The target is a bacterial AHH domain-containing protein: MGIKSGSKAGIKSGTTTKPNQVHHYATNKSKTYTPQLEEIANRYGLDLDDAWNKDLLPHQGRHPNAYHEYVLDSMKQFDNIAQGDKDIFLKLFDNLKNNVKSNPDMLYKDYWK

The starting antibody Fv, numbered sequentially along each chain, is: VH: EVHLVESGGALVKPGGSLKLSCAASGFTFSEYAMSWVRQTPDKRLEWVATINWNGGSTYYPDSVKGQFTISRDNAKNTLYLQMSSLKSEDTAMYYCSIKEGGGLKYWGQGTSVTVSS VL: DVLMTQTPLSLPVSLGDQASISCKSSQSLEQFFGLTLLEWYLQKPGQSPKLLVYKVSNRASGVPDRFSGSGSGTDFTLKISRVEAEDLGTYYCFQIGINDRAFGGGTKLEIK

Predicted structure:
Amino acid sequence: MGIKSGSKAGIKSGTTTKPNQVHHYATNKSKTYTPQLEEIANRYGLDLDDAWNKDLLPHQGRHPNAYHEYVLDSMKQFDNIAQGDKDIFLKLFDNLKNNVKSNPDMLYKDYWK
Amino acid sequence: EVHLVESGGALVKPGGSLKLSCAASGFTFSEYAMSWVRQTPDKRLEWVATINWNGGSTYYPDSVKGQFTISRDNAKNTLYLQMSSLKSEDTAMYYCSIKEGGGLKYWGQGTSVTVSS
Amino acid sequence: DVLMTQTPLSLPVSLGDQASISCKSSQSLEQFFGLTLLEWYLQKPGQSPKLLVYKVSNRASGVPDRFSGSGSGTDFTLKISRVEAEDLGTYYCFQIGINDRAFGGGTKLEIK
Repeated sequence: MGIKSGSKAGIKSGTTTKPNQVHHYATNKSKTYTPQLEEIANRYGLDLDDAWNKDLLPHQGRHPNAYHEYVLDSMKQFDNIAQGDKDIFLKLFDNLKNNVKSNPDMLYKDYWK
Repeated sequence: EVHLVESGGALVKPGGSLKLSCAASGFTFSEYAMSWVRQTPDKRLEWVATINWNGGSTYYPDSVKGQFTISRDNAKNTLYLQMSSLKSEDTAMYYCSIKEGGGLKYWGQGTSVTVSS
Repeated sequence: DVLMTQTPLSLPVSLGDQASISCKSSQSLEQFFGLTLLEWYLQKPGQSPKLLVYKVSNRASGVPDRFSGSGSGTDFTLKISRVEAEDLGTYYCFQIGINDRAFGGGTKLEIK
């Protein structure tokens, strides 16, 4: 019986055996995605290596292109809404971070099939 | 203490041009997006431009796109609005403003633009 | 474009009354992830507008708790539980959307 506040079953992959490692939500390690993510982040004076883009999460290995596309497409949409307003961009990005934390299987290929 | 002071408002004829300035102090100007908002004589408020922290991106409503140009000089802590092809509908008090905490928290006192034939 | 309609245009009150101001949009203001960017401003006579509420219901710093914002979708309300003299002036709602940012037409709160 779960007594965790407000949570439903199926969002607890954080109980796996995977080690906690720093996760960059917008990747800083992709020749394909990182330049595009940096271009958007730079419009708001944000660096991908700063705390806004990182959490310690239970995860391991490379993440699929579909995940990186999800982040890039999301950041493009956030940019359209925020129109240079850093506070709005960061609030939208925080919601993306929460979505990934609640659905950690998004970091792996089988989620996207 | 955040201070925003607009200047450059004037009486101009239709078709004329005018450049407004907003001098900023009391915060790190180069870290914030800035906006211009105008208030027409009937007291309606209209957003007219936003510029990002380094001036690399600018945003306008369709009503002034191509007519107004927002710019900034971070070395001088100054925001600008270049207005061209002015019409009587552009008569307004022009405010510069800065977002903090989710909204336009700080506003200047405004500078008055009157476009009259 | 999103049209913002405020009612009433003028709201006469006595000090101590509850006041309620409506803001309606022509389209839902809900963004991605359920975010709704709707703000309320007060402009006192002879002054610049001041932020009261952002994100529908969040009071700006220094705003008294007698102000409360609520609503969703297309319908939004600002309530003042006990009107004080410093609350008099014109109230504006403001929406931030994907392609549009627009103020409502204003509601003047004044003494009966």

Every structure here is computed, and every change in binding is a prediction from the modelled interface rather than a measurement.

Problem: What happens when the starting design takes heavy-chain Trp53Leu, in CDR-H2?

Solution: The edit is predicted to be tolerated, with essentially no change in binding. Tryptophan hydrogen-bonds to the backbone of target Asn42 and Arg43 and rests against Tyr44 and Gly45. Leucine keeps only the packing, which suggests those bonds are dispensable here. The starting design remains the running best.

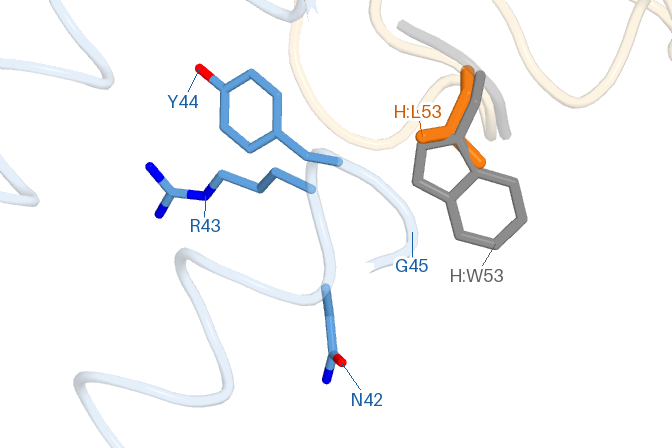
Heavy-chain Trp53Leu beside target Asn42, Arg43, Tyr44 and Gly45, with the old side chain gray, the new one orange and target residues blue. The close-ups each come from a single predicted structure, whose polar contacts are dashed; the text counts only contacts that most of the models share.

Problem: How does heavy-chain Ser57His, further along CDR-H2, affect the interface?

Solution: Computed binding goes up sharply. Serine only grazes target Arg43, whereas histidine lies against it and forms a hydrogen bond, probably helped by its longer reach and polar ring. Heavy-chain Tyr59 also gains a hydrogen bond to target Asp79. Although heavy-chain Lys99 loses its salt bridge to target Asp85, this design becomes the running best.

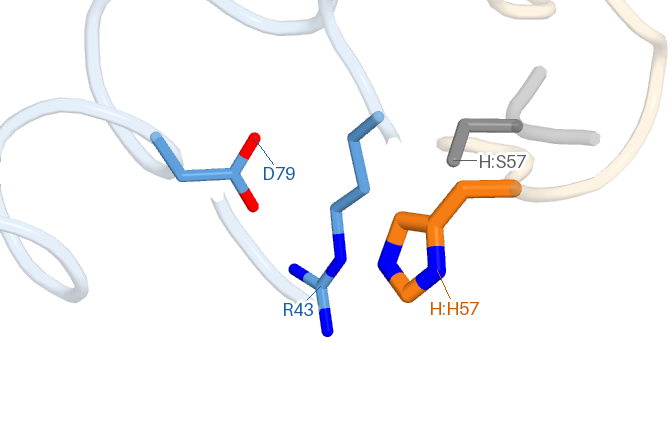
Heavy-chain Ser57His with target Arg43 and Asp79.

Problem: What does light-chain Leu37Met do in CDR-L1?

Solution: Predicted binding is weaker. Leucine sits against target Ile88, while methionine only brushes Ile81 and Ile88. Both are hydrophobic, so the branched shape of leucine may simply fit better than a flexible, unbranched chain. Leucine stays.

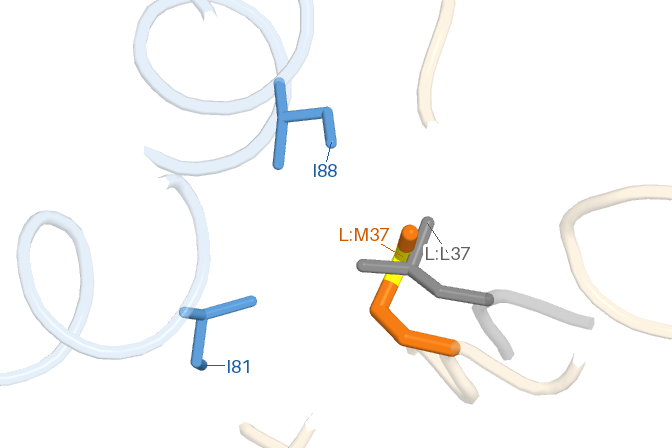
Light-chain Leu37Met with target Ile81 and Ile88.

Problem: How do heavy-chain Tyr59Phe in CDR-H2 and Gly103Ser in CDR-H3 fare together?

Solution: The modelled interaction gets weaker. Phenylalanine contacts target Gln83 and Gly84 but lacks the hydroxyl that bonds to Asp79. Heavy-chain His57 also loses its hydrogen bond to target Arg43, and Ser103 makes no steady contact where glycine skimmed target Asp85. The lost bonds are a plausible cause, though the round cannot separate the edits. Neither is kept.

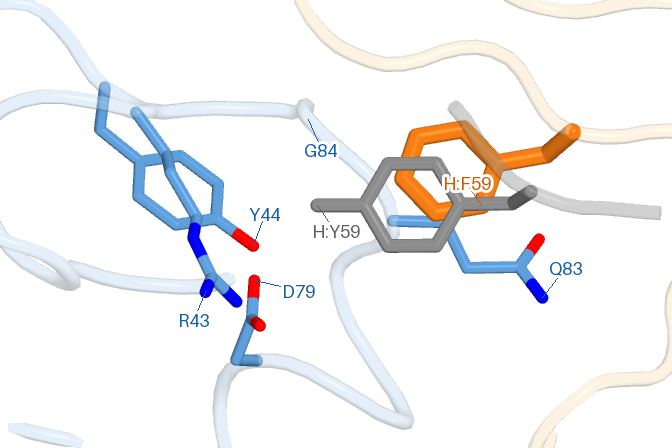
Heavy-chain Tyr59Phe with target Asp79, Gln83 and Gly84.

Problem: What follows from heavy-chain Asn52Glu in CDR-H2?

Solution: Computed binding goes down steeply, and the variant cannot be placed on the target with confidence. Asparagine hydrogen-bonds to the backbone of target Arg43. Glutamate is longer and has no side-chain hydrogen to donate, so it probably cannot replace that bond, however attractive a negative charge near arginine looks. The edit is dropped.

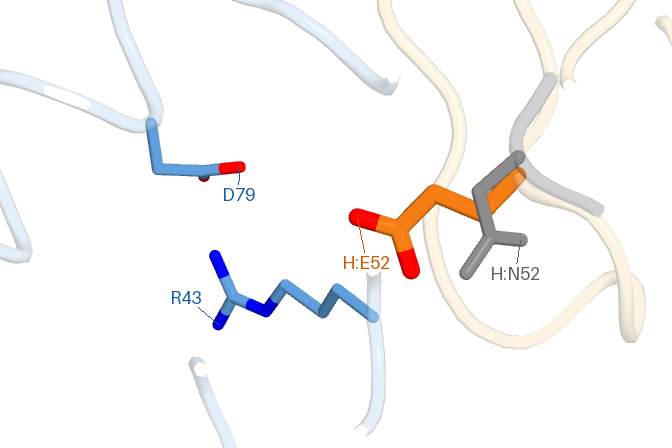
Heavy-chain Asn52Glu, laid onto the earlier design's pose, with target Arg43 and Asp79.

Problem: What is the effect of light-chain Leu37Gly?

Solution: It is predicted to be damaging. Without a side chain, the position loses its hold on target Ile88, and a new backbone hydrogen bond from light-chain Phe33 to target Asn95 does not make up for it. Together with the methionine result, this suggests that leucine fills the space usefully, and it is retained.

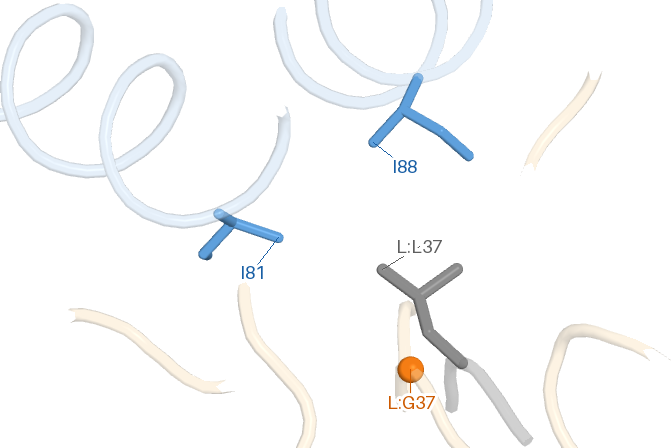
Light-chain Leu37Gly with target Ile81 and Ile88.

Problem: What happens with heavy-chain His57Tyr and Tyr59Leu?

Solution: Predicted binding is far weaker, and no reliable docking arrangement emerges. In the running best, these positions hydrogen-bond to target Arg43 and Asp79 respectively. Tyrosine may be too large at 57, and leucine has no polar group to offer at 59, but either explanation is conjecture. Both edits are discarded.

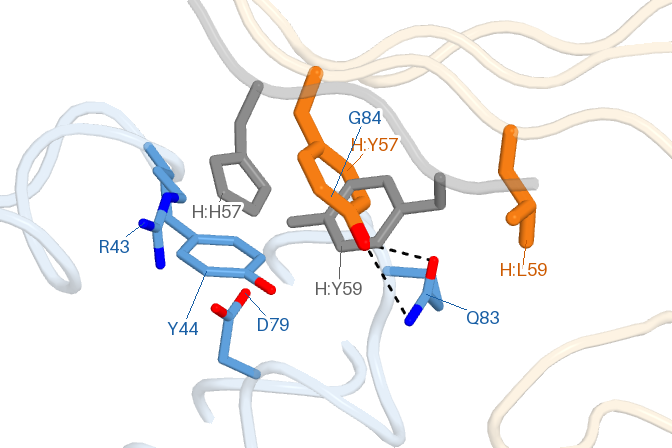
Heavy-chain His57Tyr and Tyr59Leu with target Arg43, Asp79 and Gln83.

Problem: How does the design respond to heavy-chain Ala33Pro, His57Ser and Lys99Ser, one in each CDR?

Solution: The modelled interaction gets much weaker. Proline adds target Asp85 to the Gly84 contact that alanine made, but the serines barely reach target Arg43 and Asp85, which histidine and lysine had lain against. Undoing the earlier histidine edit probably accounts for some of the loss, though the other edits may contribute. None is carried forward.

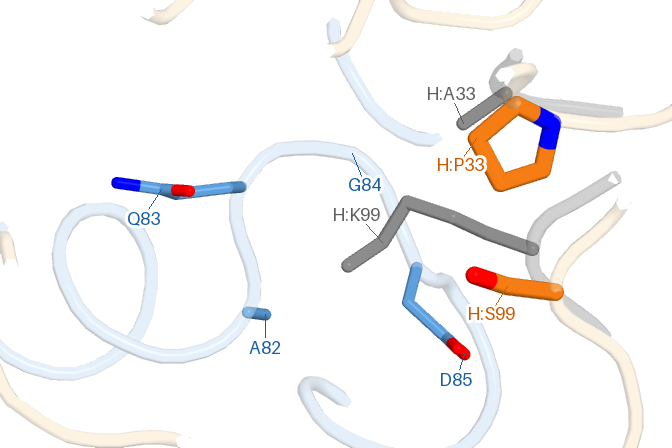
Heavy-chain Ala33Pro and Lys99Ser with target Gln83, Gly84 and Asp85.

Problem: What comes of pairing heavy-chain Trp53Tyr with Gly101Asn in CDR-H3?

Solution: The pair is predicted to be advantageous. Tyrosine gives up tryptophan's backbone hydrogen bonds but lies along target Arg43, Tyr44 and Gly45, again suggesting that packing is what this position needs. At 101, the backbone hydrogen bond moves from target Asp87 to Asp85, while asparagine rests against Asp87. Either edit could be responsible, and both enter the running best.

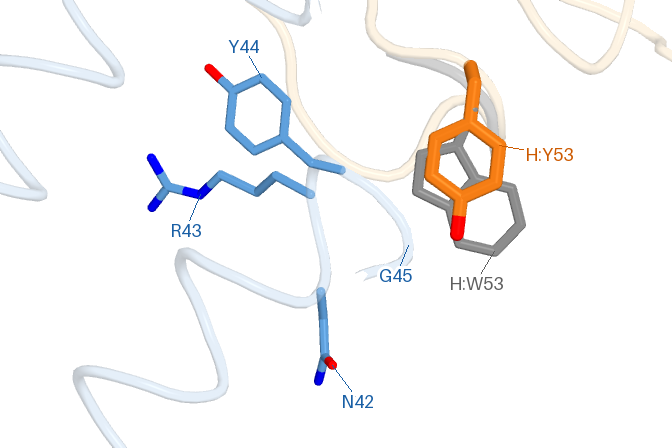
Heavy-chain Trp53Tyr with target Asn42, Arg43, Tyr44 and Gly45.

Problem: What does heavy-chain Gly102Lys do in CDR-H3?

Solution: Computed binding goes down a long way. The glycine backbone hydrogen-bonds to target Asp85, whereas lysine finds no lasting contact despite its complementary charge. Heavy-chain Lys99 regains its salt bridge to Asp85, but light-chain Leu37 loses target Ile88. The loop may need glycine's small size or flexibility to approach closely, and glycine stays.

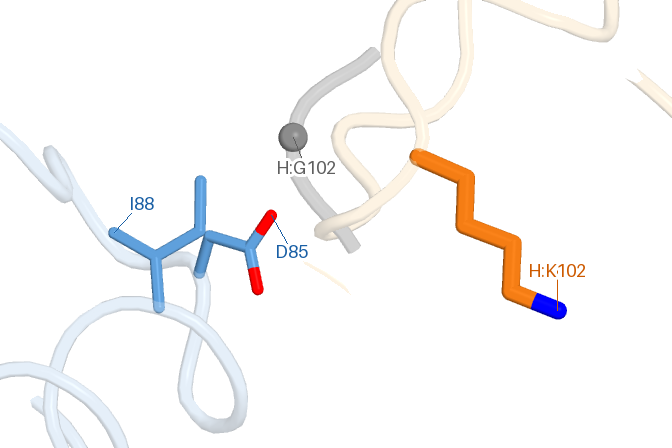
Heavy-chain Gly102Lys with target Asp85 and Ile88.

Problem: How do heavy-chain His57Asn and light-chain Phe32Pro, in CDR-L1, work out?

Solution: They are predicted to be very damaging. Asparagine preserves both the hydrogen bond and the packing with target Arg43. Phenylalanine, however, spans target Gln77, Phe78, Ile81 and Leu92, while proline only skims Gln77 and Leu92. Losing that broad, mostly hydrophobic contact is the likelier cause, though neither edit is tested alone. The running best is unchanged.

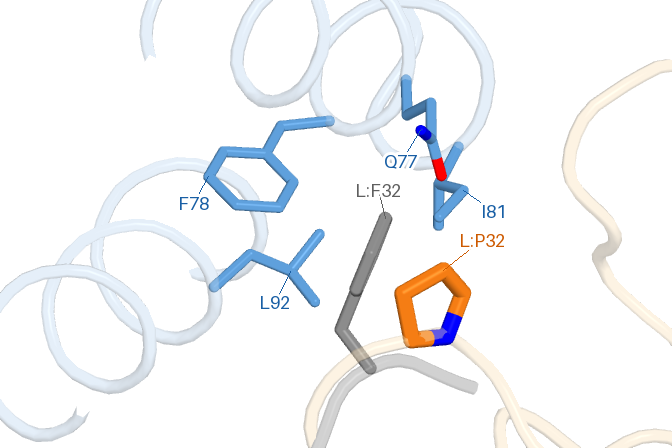
Light-chain Phe32Pro with target Gln77, Phe78, Ile81 and Leu92.

Problem: What happens with light-chain Glu30Asp in CDR-L1, plus Ile96Val and Ile98Val in CDR-L3?

Solution: Predicted binding is stronger. Position 30 has no steady contact either way, and the valines keep the isoleucines' partners, target Ile81 for both and Gln77 for 98. Nearby, light-chain Phe33 gains a backbone hydrogen bond to target Asn95 and light-chain Leu35 reaches target Ile88, while light-chain Phe32 loses target Gln77 and Phe78. Shorter side chains may let the loops settle differently, but the contacts give no clear explanation. All three edits join the running best.

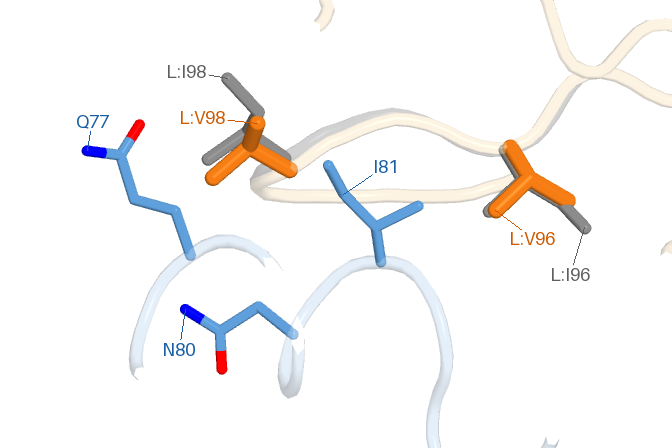
Light-chain Ile96Val and Ile98Val with target Gln77, Asn80 and Ile81.

Problem: What if heavy-chain Tyr53Trp and His57Ser restore the original CDR-H2?

Solution: The modelled interaction gets weaker. Tryptophan recovers a hydrogen bond to the backbone of target Arg43 but no longer lies against that residue. Serine still touches Arg43, without histidine's hydrogen bond. This fits the earlier preference for histidine, although position 53 may share in the loss. Tyrosine and histidine remain.

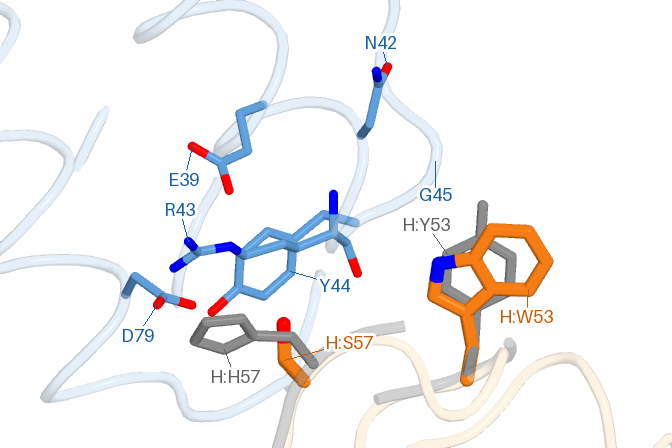
Heavy-chain Tyr53Trp and His57Ser with target Arg43, Tyr44 and Gly45.

Problem: How do heavy-chain Asn52Ser and Gly102Leu fare alongside light-chain Val98Ile?

Solution: Computed binding goes down heavily. Serine loses the hydrogen bond to the backbone of target Arg43. Leucine contacts target Asp87 and Ile88 but forfeits the backbone bond to Asp85, and isoleucine keeps target Ile81 while losing Gln77. Heavy-chain Tyr59 also loses its bond to target Asp79. The blame cannot be divided, but positions 52 and 102 were each sensitive when edited alone. All three edits are dropped.

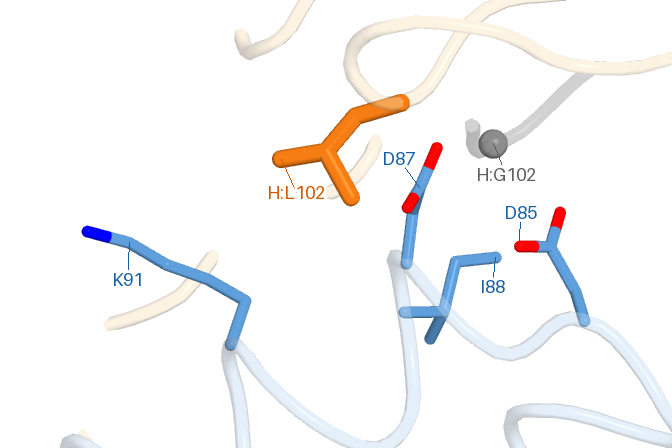
Heavy-chain Gly102Leu with target Asp85, Asp87 and Ile88.

Problem: What do light-chain Phe33Leu, Leu37Tyr and Val98Ala do together?

Solution: Predicted binding is much weaker. Phe33 had nestled against target Gln77, Phe78 and Leu92, whereas leucine lies against target Asn95 and Asn99, without the backbone bond to Asn95. Alanine only grazes valine's partners, target Gln77 and Ile81. Tyrosine extends its position's reach from target Ile88 to Ile81 and Leu92, but any benefit seems outweighed by packing lost elsewhere. The set is not kept.

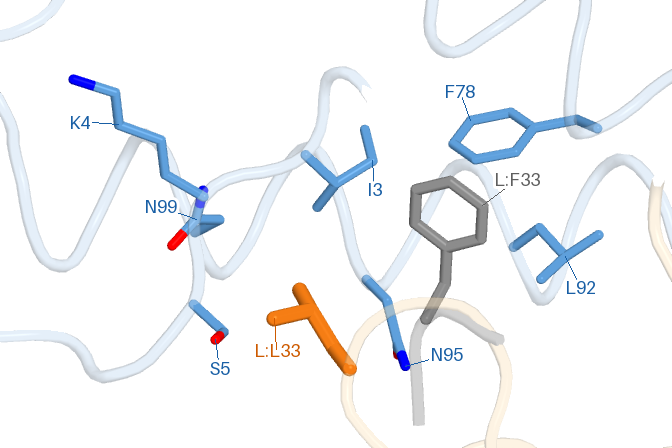
Light-chain Phe33Leu with target Phe78, Leu92, Asn95 and Asn99.

Problem: What results from heavy-chain Gly103His with light-chain Phe32Met and Leu35Val?

Solution: The combination is predicted to be highly damaging. Histidine trades a glancing contact with target Asp85 for one with Lys91. Methionine leaves target Ile81 for Ser74, Gln77 and Phe78, and valine keeps target Leu92 but loses Ile88 and Lys91. Heavy-chain Trp47 and Thr50 also lose their packing against target Gln83. Poorer coverage of the target's isoleucines may matter, though no single edit can be blamed. The running best stands.

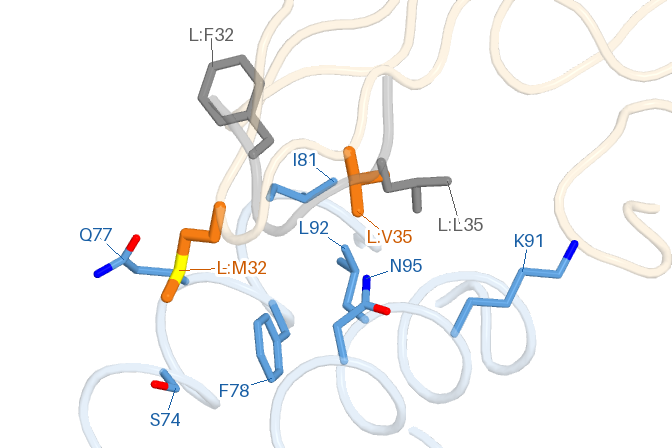
Light-chain Phe32Met and Leu35Val with target Phe78, Ile81, Lys91 and Leu92.

Problem: What does heavy-chain Glu100Gln change in CDR-H3?

Solution: Computed binding holds about steady. Removing a negative charge near target Asp85 might be expected to help, but both side chains only brush that residue, so the charge probably matters little. Glutamate stays.

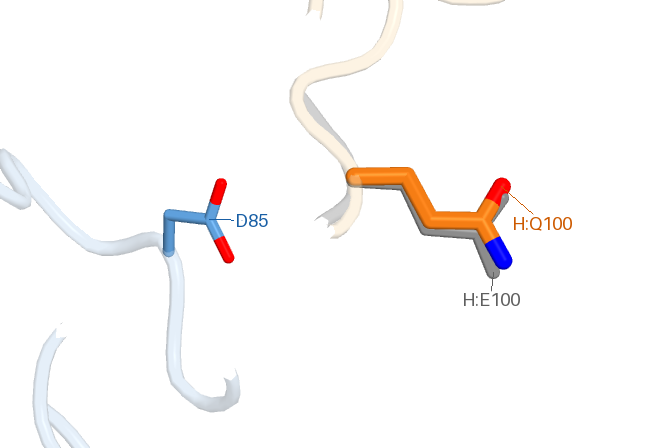
Heavy-chain Glu100Gln with target Asp85.

The best design overall carries heavy-chain Trp53Tyr, Ser57His and Gly101Asn, and light-chain Glu30Asp, Ile96Val and Ile98Val. Its interface is modelled with confidence, and its predicted binding is far stronger than that of the starting design.

Its sequence is: VH: EVHLVESGGALVKPGGSLKLSCAASGFTFSEYAMSWVRQTPDKRLEWVATINYNGGHTYYPDSVKGQFTISRDNAKNTLYLQMSSLKSEDTAMYYCSIKENGGLKYWGQGTSVTVSS VL: DVLMTQTPLSLPVSLGDQASISCKSSQSLDQFFGLTLLEWYLQKPGQSPKLLVYKVSNRASGVPDRFSGSGSGTDFTLKISRVEAEDLGTYYCFQVGVNDRAFGGGTKLEIK

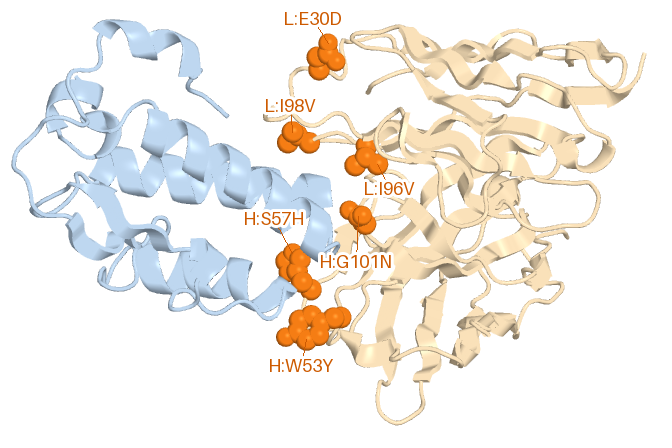
The whole final complex, with the target pale blue, the binder pale orange and side chains that differ from the start as orange spheres.

Against this target, the predictions favor a heavy chain that makes well-placed hydrogen bonds. Heavy-chain Asn52 and His57 hold target Arg43, with histidine the clearest single gain, and heavy-chain Tyr59 reaches target Asp79. Heavy-chain position 53 seems to need only a sizeable side chain to cover target Tyr44 and Gly45. Heavy-chain Asn101 and Gly102 present their backbones to target Asp85, while heavy-chain Trp47 and Thr50 and light-chain Arg101 surround target Gln83.

From the light chain, the predictions favor hydrophobic side chains fitted to the helical patch of target Phe78, Ile81, Ile88 and Leu92. That means phenylalanines at 32 and 33, leucines at 35 and 37, and valines at 96 and 98, although only Leu37 is tested on its own.

They disfavor replacing heavy-chain Asn52 or Gly102 with a long charged residue, even one that looks complementary to the target, and swapping light-chain Leu37 for methionine or glycine. Combinations that remove the heavy-chain Tyr59 hydroxyl or either light-chain phenylalanine also fare worse in the models, and are best avoided.